The starting design was a helical minibinder of 88 residues, modelled against the bacterial nitroimidazole reductase NimA. All structures and binding effects here were computed rather than measured, and experiments might show otherwise.

Target sequence: MRKDVTDDPAIVAEVLRAAEFMSLAVQDAQGLYCVPVNFACRDGVLFFHSAKKGRKIEALRRAEAAGTSVAFSAATDLKVKTGDKACQWGYTFRCVLGSGTVRELSDPAEARAGLGVIMAKYAGSDDFPYDEGILTKTAVLALRVGQATARLKLA

Starting design: SKYEGKSLKELIKLVMEEAEKVYKRLGMEKEKEMFKKQAQMALMNLEQEDEDLKKVEVEFLEVAKSGDDKKAAEILKKLFQYYMLVLQ

Backbone model:
């Protein structure tokens, strides 16, 4: 494993806590595509939400039914590293690359709890006053991390 | 209305422009940045039209143009949830 790469769960979890969004890689009959989502990590589970209709949610439902892994990446603390020549330019960052299995949270109480984990990250409150009509249009999903590594390129 | 026939993508972009102005006039900088991020994410994830959302967007645009910034900001709370929770 590279010197700046680790699978330490605590380091992976901290990077996922800090990252504002992740990219999901999904697949369907039209091919592969990658989509950014808001998410929050708790206890090795990535909670995120989706429209109840569309290409993304259909691909995720197929992955769930088949038991196939969904890949993700998340990066944070991106800073430009500069120099006099192009080869000296780069980035310092923290990132996670990983994969896991997804489940749609069909029980309303479980879905509401998952939204609470997400909203604690993005709004600072897990008791967010939702519009009930909007909730009926939102799917909540959980990705259980099966494999993840963190890279800490700090200099 | 002058928004008749516009796609959801077109209306989101119009809402983003007017929302920035409303939030600036009200001094709501945190809300401005949060809204912008979630609207941009909604645009990147957008897959389908939603006529109910379009009605709310048009209401916001009309209220904002009338100068009622307080009412416009209240509508923006609902649009924020739509962009964050439904269009992504």

From binder helix 2, Lys37 paired with target Glu20, and Met41 lay against target Phe21, Pro36 and Val37. The following loop ran along target Lys53 to Lys56. Helix 4 set Gln81, Met84 and Leu85 against a largely hydrophobic surface that included target Met119, Tyr122, Phe128 and Ile134. This design was the first incumbent, the best so far, on which each mutant was built until another replaced it.

The first mutant swapped binder Asp50 to Glu and Gln81 to Glu. Predicted affinity decreased. Asp50 had formed a salt bridge with target Lys137, which Glu50 only grazed. Glu81 still hydrogen-bonded to the target backbone, but it gave up packing on target Phe128 and Ile134 and put a negative charge beside target Asp131, whose salt bridge with binder Lys78 disappeared. Repulsion was a plausible contributor, though neither swap was tested alone.

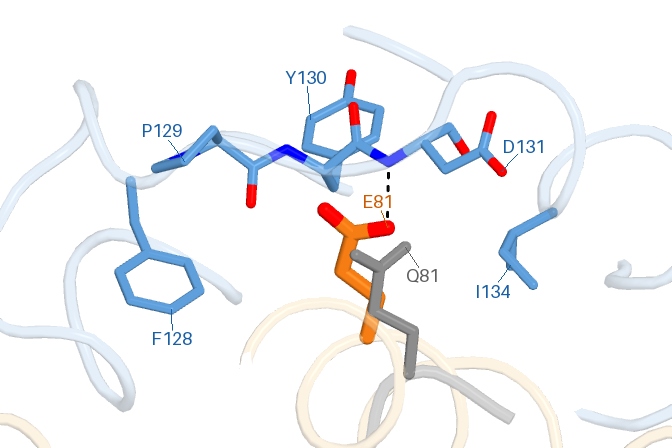
Gln81 to Glu, with the old side chain gray, the new one orange, and target Phe128, Pro129, Tyr130, Asp131 and Ile134 blue. These views use one predicted model apiece and draw its polar contacts as dashes; only those that persist from model to model count as bonds in the text.

The next mutant combined Asn45 to Lys, Glu47 to Ile, Gln48 to Ile and Gln88 to Arg. Predicted binding was far weaker. Binder Asn45, Glu47 and Gln88 had all hydrogen-bonded with target Lys56, while Gln48 rested on target Lys53. The mutant could not be placed reliably, so its contacts were unknown. Removing an acid and adding positive charges near this basic stretch may have been responsible.

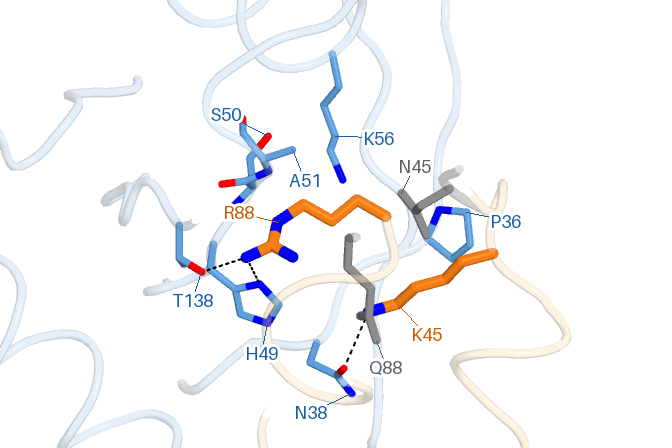
Gln88 to Arg and Asn45 to Lys, with target Pro36, Asn38, His49 and Lys56.

With Gln38 to Ser and Gln48 to Trp, the design was expected to be a weaker binder. The short serine lost the glutamine's hydrogen bond to target Asn38. Trp48 kept the contact with target Lys53 and added target Ala51, but binder Leu85 came away from target Tyr130. The losses apparently outweighed the extra packing.

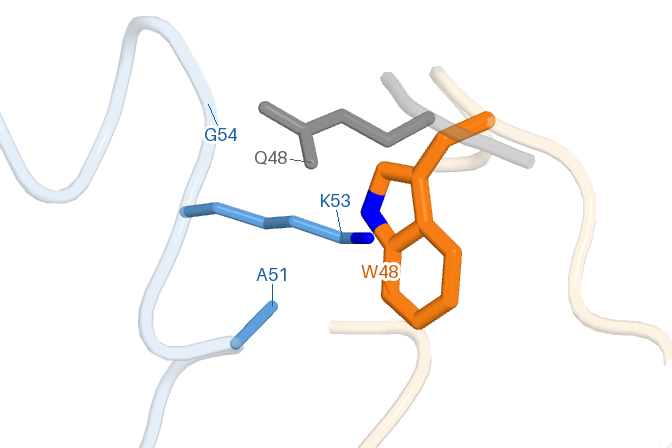
Gln48 to Trp beside target Ala51, Lys53 and Gly54.

Lys37 to Met, Met41 to Gln, Glu47 to Asp and Leu85 to Trp were together expected to reduce affinity sharply. No trustworthy binding arrangement emerged. The swaps removed the charge that paired with target Glu20, made a hydrophobic contact polar and shortened the acid that reached the backbone of target Arg55 and Lys56. Tryptophan may also have been too bulky for the leucine's place among target His49, Tyr130, Ile134 and Thr138.

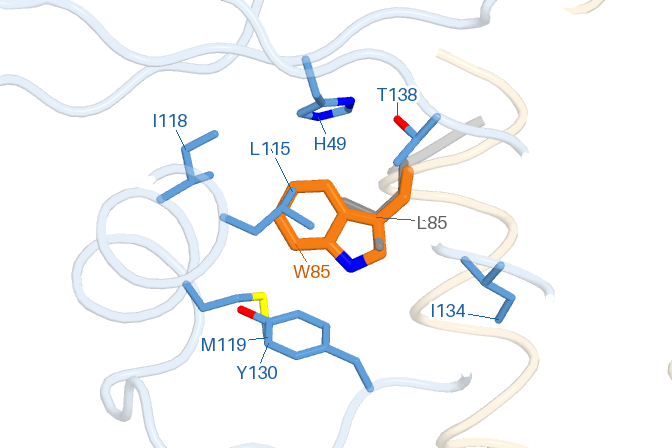
Leu85 to Trp among target His49, Tyr130, Ile134 and Thr138.

When Met44 to Arg was tried alone, predicted affinity decreased. Methionine had packed against target Pro36, whereas arginine hardly reached it. A charged side chain was probably a poor partner for the nonpolar proline ring.

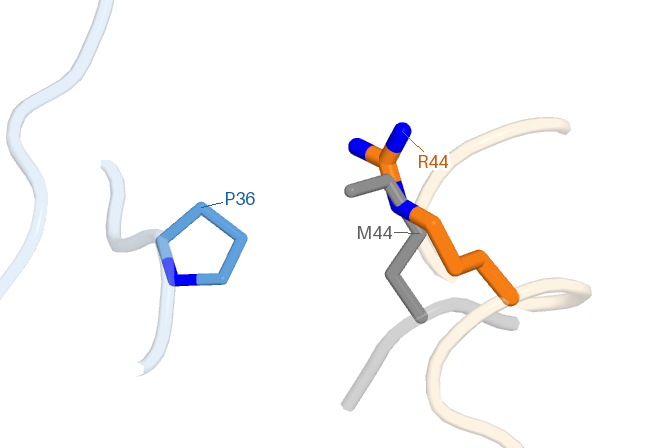
Met44 to Arg next to target Pro36.

Another mutant carried Gln48 to Asn, Asp50 to Glu, Glu57 to Ile and Gln88 to Asn. Predicted binding was about the same, and the incumbent stayed. Asn48 only brushed target Lys53, Glu50 lost the salt bridge to target Lys137, and position 57 had no lasting contact in either form. Asn88 replaced the glutamine's hydrogen bonds with a backbone bond to target Asn38. Binder Gln81 and Val86 left target Ile134, but new contacts may have compensated, including a backbone bond from binder Val86 to target Ala51.

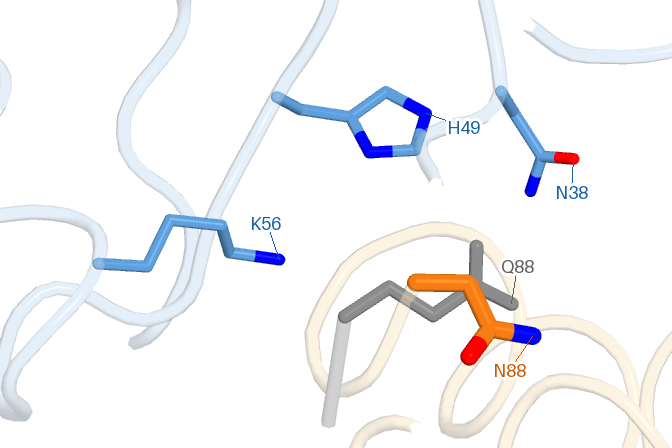
Gln88 to Asn with target Asn38, His49 and Lys56.

Met44 to Leu left predicted affinity essentially unchanged and was not kept. Leucine lay against target Pro36 as methionine had. Set beside the arginine result, this suggested that hydrophobic character mattered more here than exact shape.

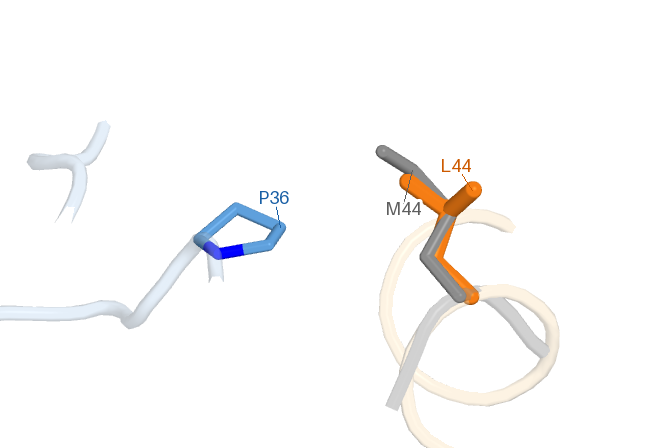
Met44 to Leu next to target Pro36.

Met84 to Phe was expected to enhance affinity, and this mutant became the incumbent. Methionine had touched target Met119 and Tyr122. The ring kept those contacts and also reached target Asn38, His49 and Ile118, while the backbone hydrogen bond to His49 persisted. Binder Gln88 gained a bond to the backbone of target Asn38, and binder Leu85 lost its backbone bond to target Thr138. As the only swap, phenylalanine earned the credit, probably by filling the hydrophobic site more completely.

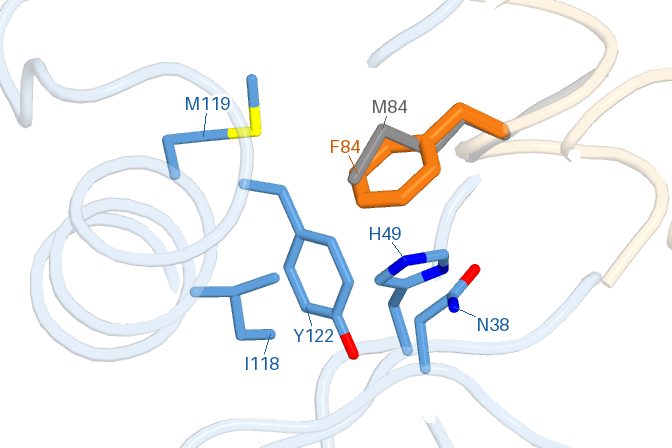
Met84 to Phe among target Asn38, His49, Ile118, Met119 and Tyr122.

On the Phe84 incumbent, Asp50 to Glu and Leu85 to Val made predicted binding weaker. Glu50 again failed to keep the salt bridge to target Lys137. Valine retained target Ile134 and Thr138 and restored the backbone bond to the latter, but no longer reached target His49 or Tyr130. Since Glu50 had also appeared in a neutral mutant, the smaller side chain at 85 was a reasonable suspect, though unproven.

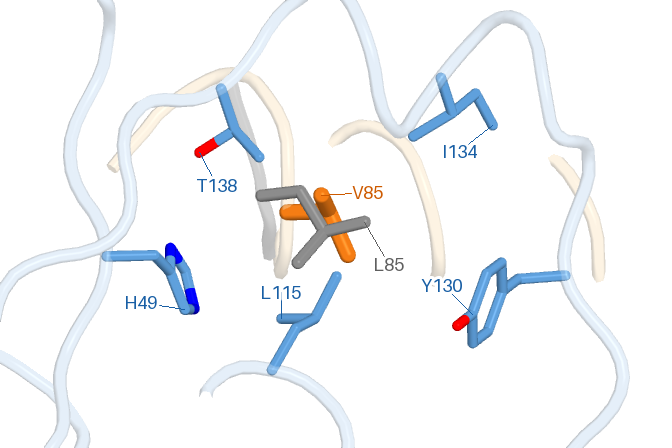
Leu85 to Val with target His49, Tyr130, Ile134 and Thr138.

The mutant with Lys37 to Arg and Met44 to Asp was expected to be a weaker binder. Arginine preserved the salt bridge to target Glu20 and added packing there. Aspartate lost contact with target Pro36, and neighbouring binder Asn45 lost its hydrogen bond to that proline's backbone. Charge at position 44 seemed the likelier cause, consistent with the earlier Arg44 result.

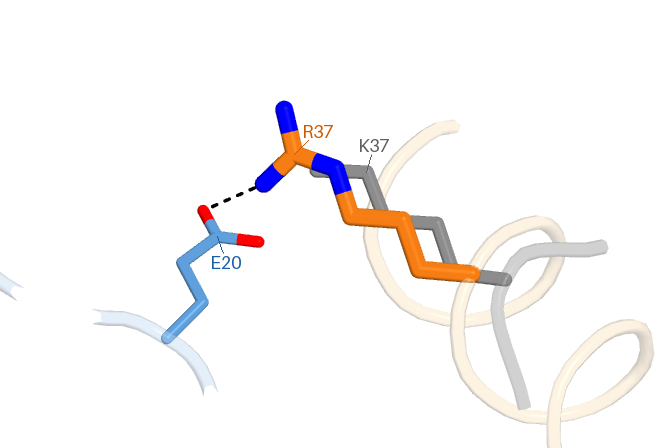
Lys37 to Arg beside target Glu20.

Met41 to Trp was then paired with Gln88 to Asn, and predicted affinity decreased. Trp41 lay on target Phe21 instead of Pro36 and Val37. Asn88 kept contact with target His49 and Lys56 but lost target Val37, Asn38 and Ala51. Binder Gln38 also lost its hydrogen bond to target Asn38. The large ring may have fitted helix 2 poorly against the target, but the two swaps could not be separated.

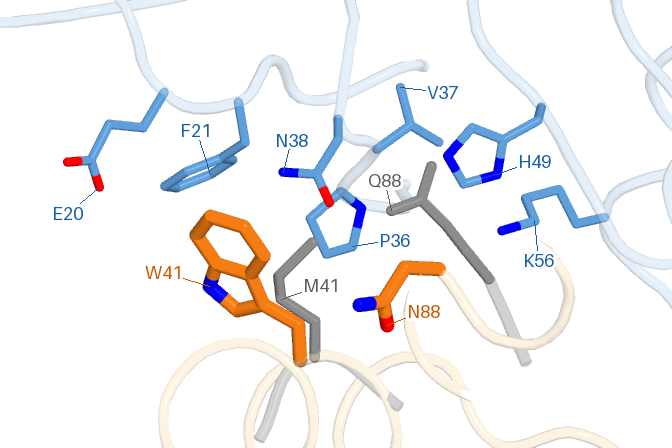
Gln88 to Asn and Met41 to Trp, with target Phe21, Pro36, Val37, Asn38, His49 and Lys56.

Tyr3 to Asp was paired with Gln88 to Asn, and predicted affinity increased. Both swaps passed into the incumbent. Position 3 had no persistent target contact before or after, and Asn88 kept only its backbone bond to target Lys56. Elsewhere, binder Met41, Asn45 and Tyr82 gained packing on target Asn38, Pro36 and Lys137, respectively. The swapped residues' own contacts did not explain the gain, and Asn88 had now appeared with every kind of outcome.

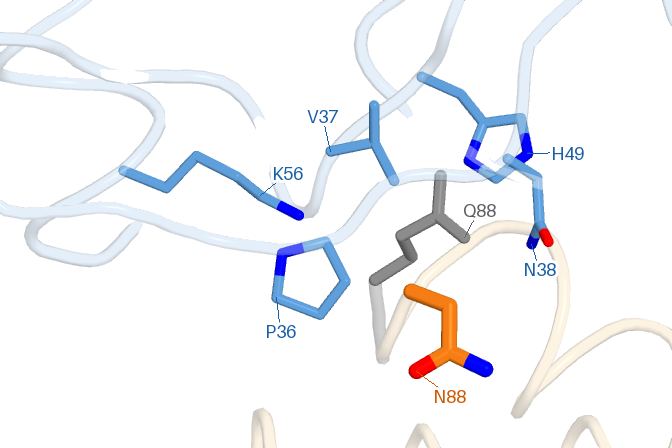
Gln88 to Asn with target Pro36, Val37, Asn38, His49 and Lys56.

The next mutant combined Lys9 to Arg, Gln48 to Phe, Tyr82 to Trp and Tyr83 to Ile. Predicted binding was stronger, and all four were carried forward. Gln48 had by now only skimmed target Gly54, whereas Phe48 rested on target Ala51 and Lys53. Trp82 kept the tyrosine's packing on target Ile134 and Lys137 without its hydrogen bond. Positions 9 and 83 stayed out of steady contact, and binder Met41 lost target Val37 and Asn38. The ring at 48 may have helped, although Trp48 had made similar contacts in a mutant predicted to be weaker.

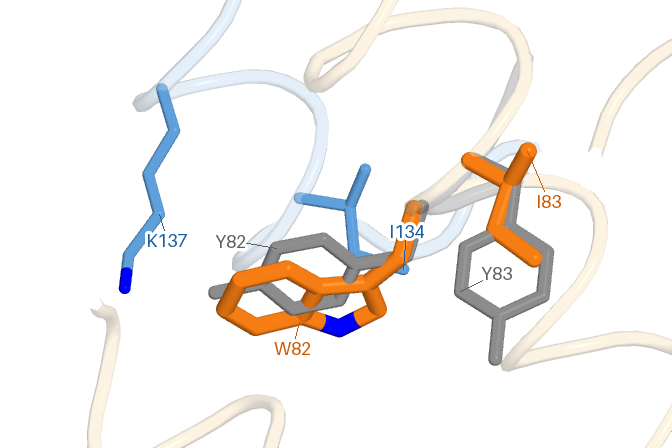
Tyr82 to Trp and Tyr83 to Ile, with target Ile134 and Lys137.

Lys24 to Glu made no appreciable difference to predicted binding, so the incumbent stood. Neither side chain engaged the target from this helix 1 position, which probably explained why the charge reversal was tolerated.

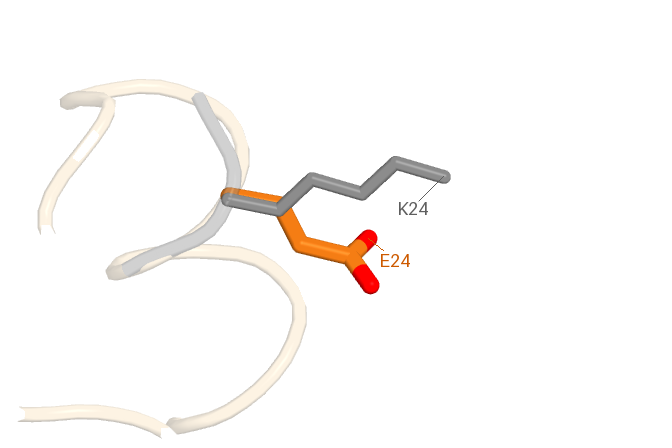
Lys24 to Glu, with no target residue near enough to draw.

Lys78 to Arg, Gln81 to His, Phe84 to Tyr and Leu87 to Gln, all in helix 4, were expected to reduce affinity greatly. Arg78 lost the salt bridge to target Asp131. His81 kept only target Phe128, giving up the bonds to the backbone of target Pro129 and Asp131. Tyr84 merely grazed target His49, perhaps because its hydroxyl did not suit the hydrophobic site, and Gln87 lost a marginal contact with target Lys56. No single swap could be blamed.

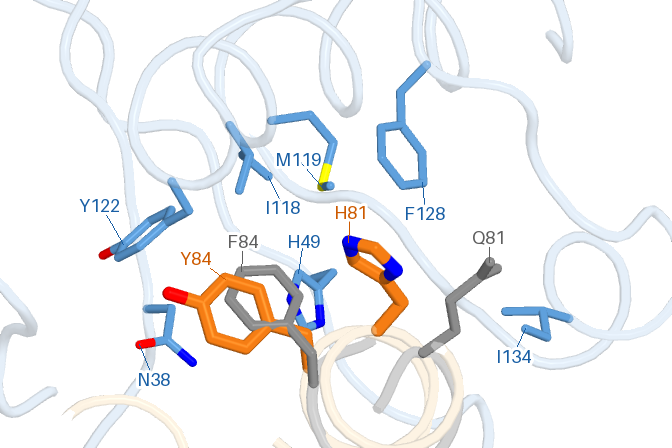
Gln81 to His and Phe84 to Tyr, with target His49, Ile118, Met119, Tyr122, Phe128 and Ile134.

The best design overall carried Tyr3 to Asp, Lys9 to Arg, Gln48 to Phe, Tyr82 to Trp, Tyr83 to Ile, Met84 to Phe and Gln88 to Asn. It was expected to be a far stronger binder than the start, and its interface was modelled with confidence.

Final design: SKDEGKSLRELIKLVMEEAEKVYKRLGMEKEKEMFKKQAQMALMNLEFEDEDLKKVEVEFLEVAKSGDDKKAAEILKKLFQWIFLVLN

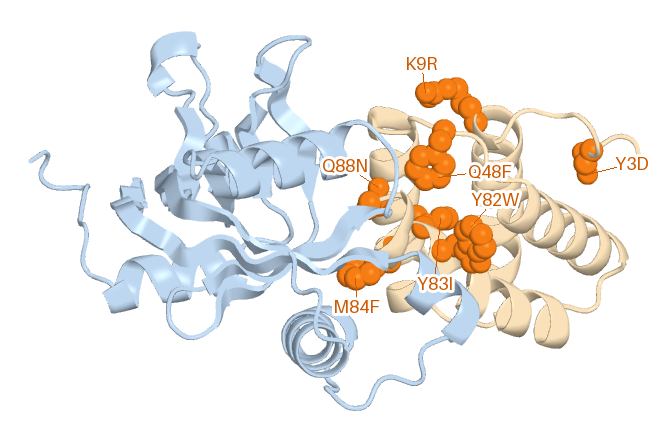
The whole final complex, with the target pale blue, the binder pale orange and the side chains that differ from the start as orange spheres.

The predictions favored an interface anchored by binder helix 4. The clearest preference was phenylalanine at 84, against target Ile118, Met119 and Tyr122. Combined swaps also pointed to leucine at 85 and to neutral glutamine at 81, bonding to the target backbone. In helix 2, the favored pattern was methionine at 41, glutamine at 38 for target Asn38, and methionine or leucine at 44. Aromatic residues at 48 and 82 fitted, though their separate worth was unknown.

Around this core, the best design kept complementary polar partners: binder Lys37 for target Glu20, binder Lys78 for target Asp131, binder Asp50 and Asp52 for target Lys137, and binder Glu47 for the backbone of target Arg55 and Lys56. The predictions disfavored charge at binder position 44. Less certainly, they also argued against an acid at 81, tyrosine at 84, valine or tryptophan at 85, tryptophan at 41, and added positive charge facing target Lys53 to Lys56.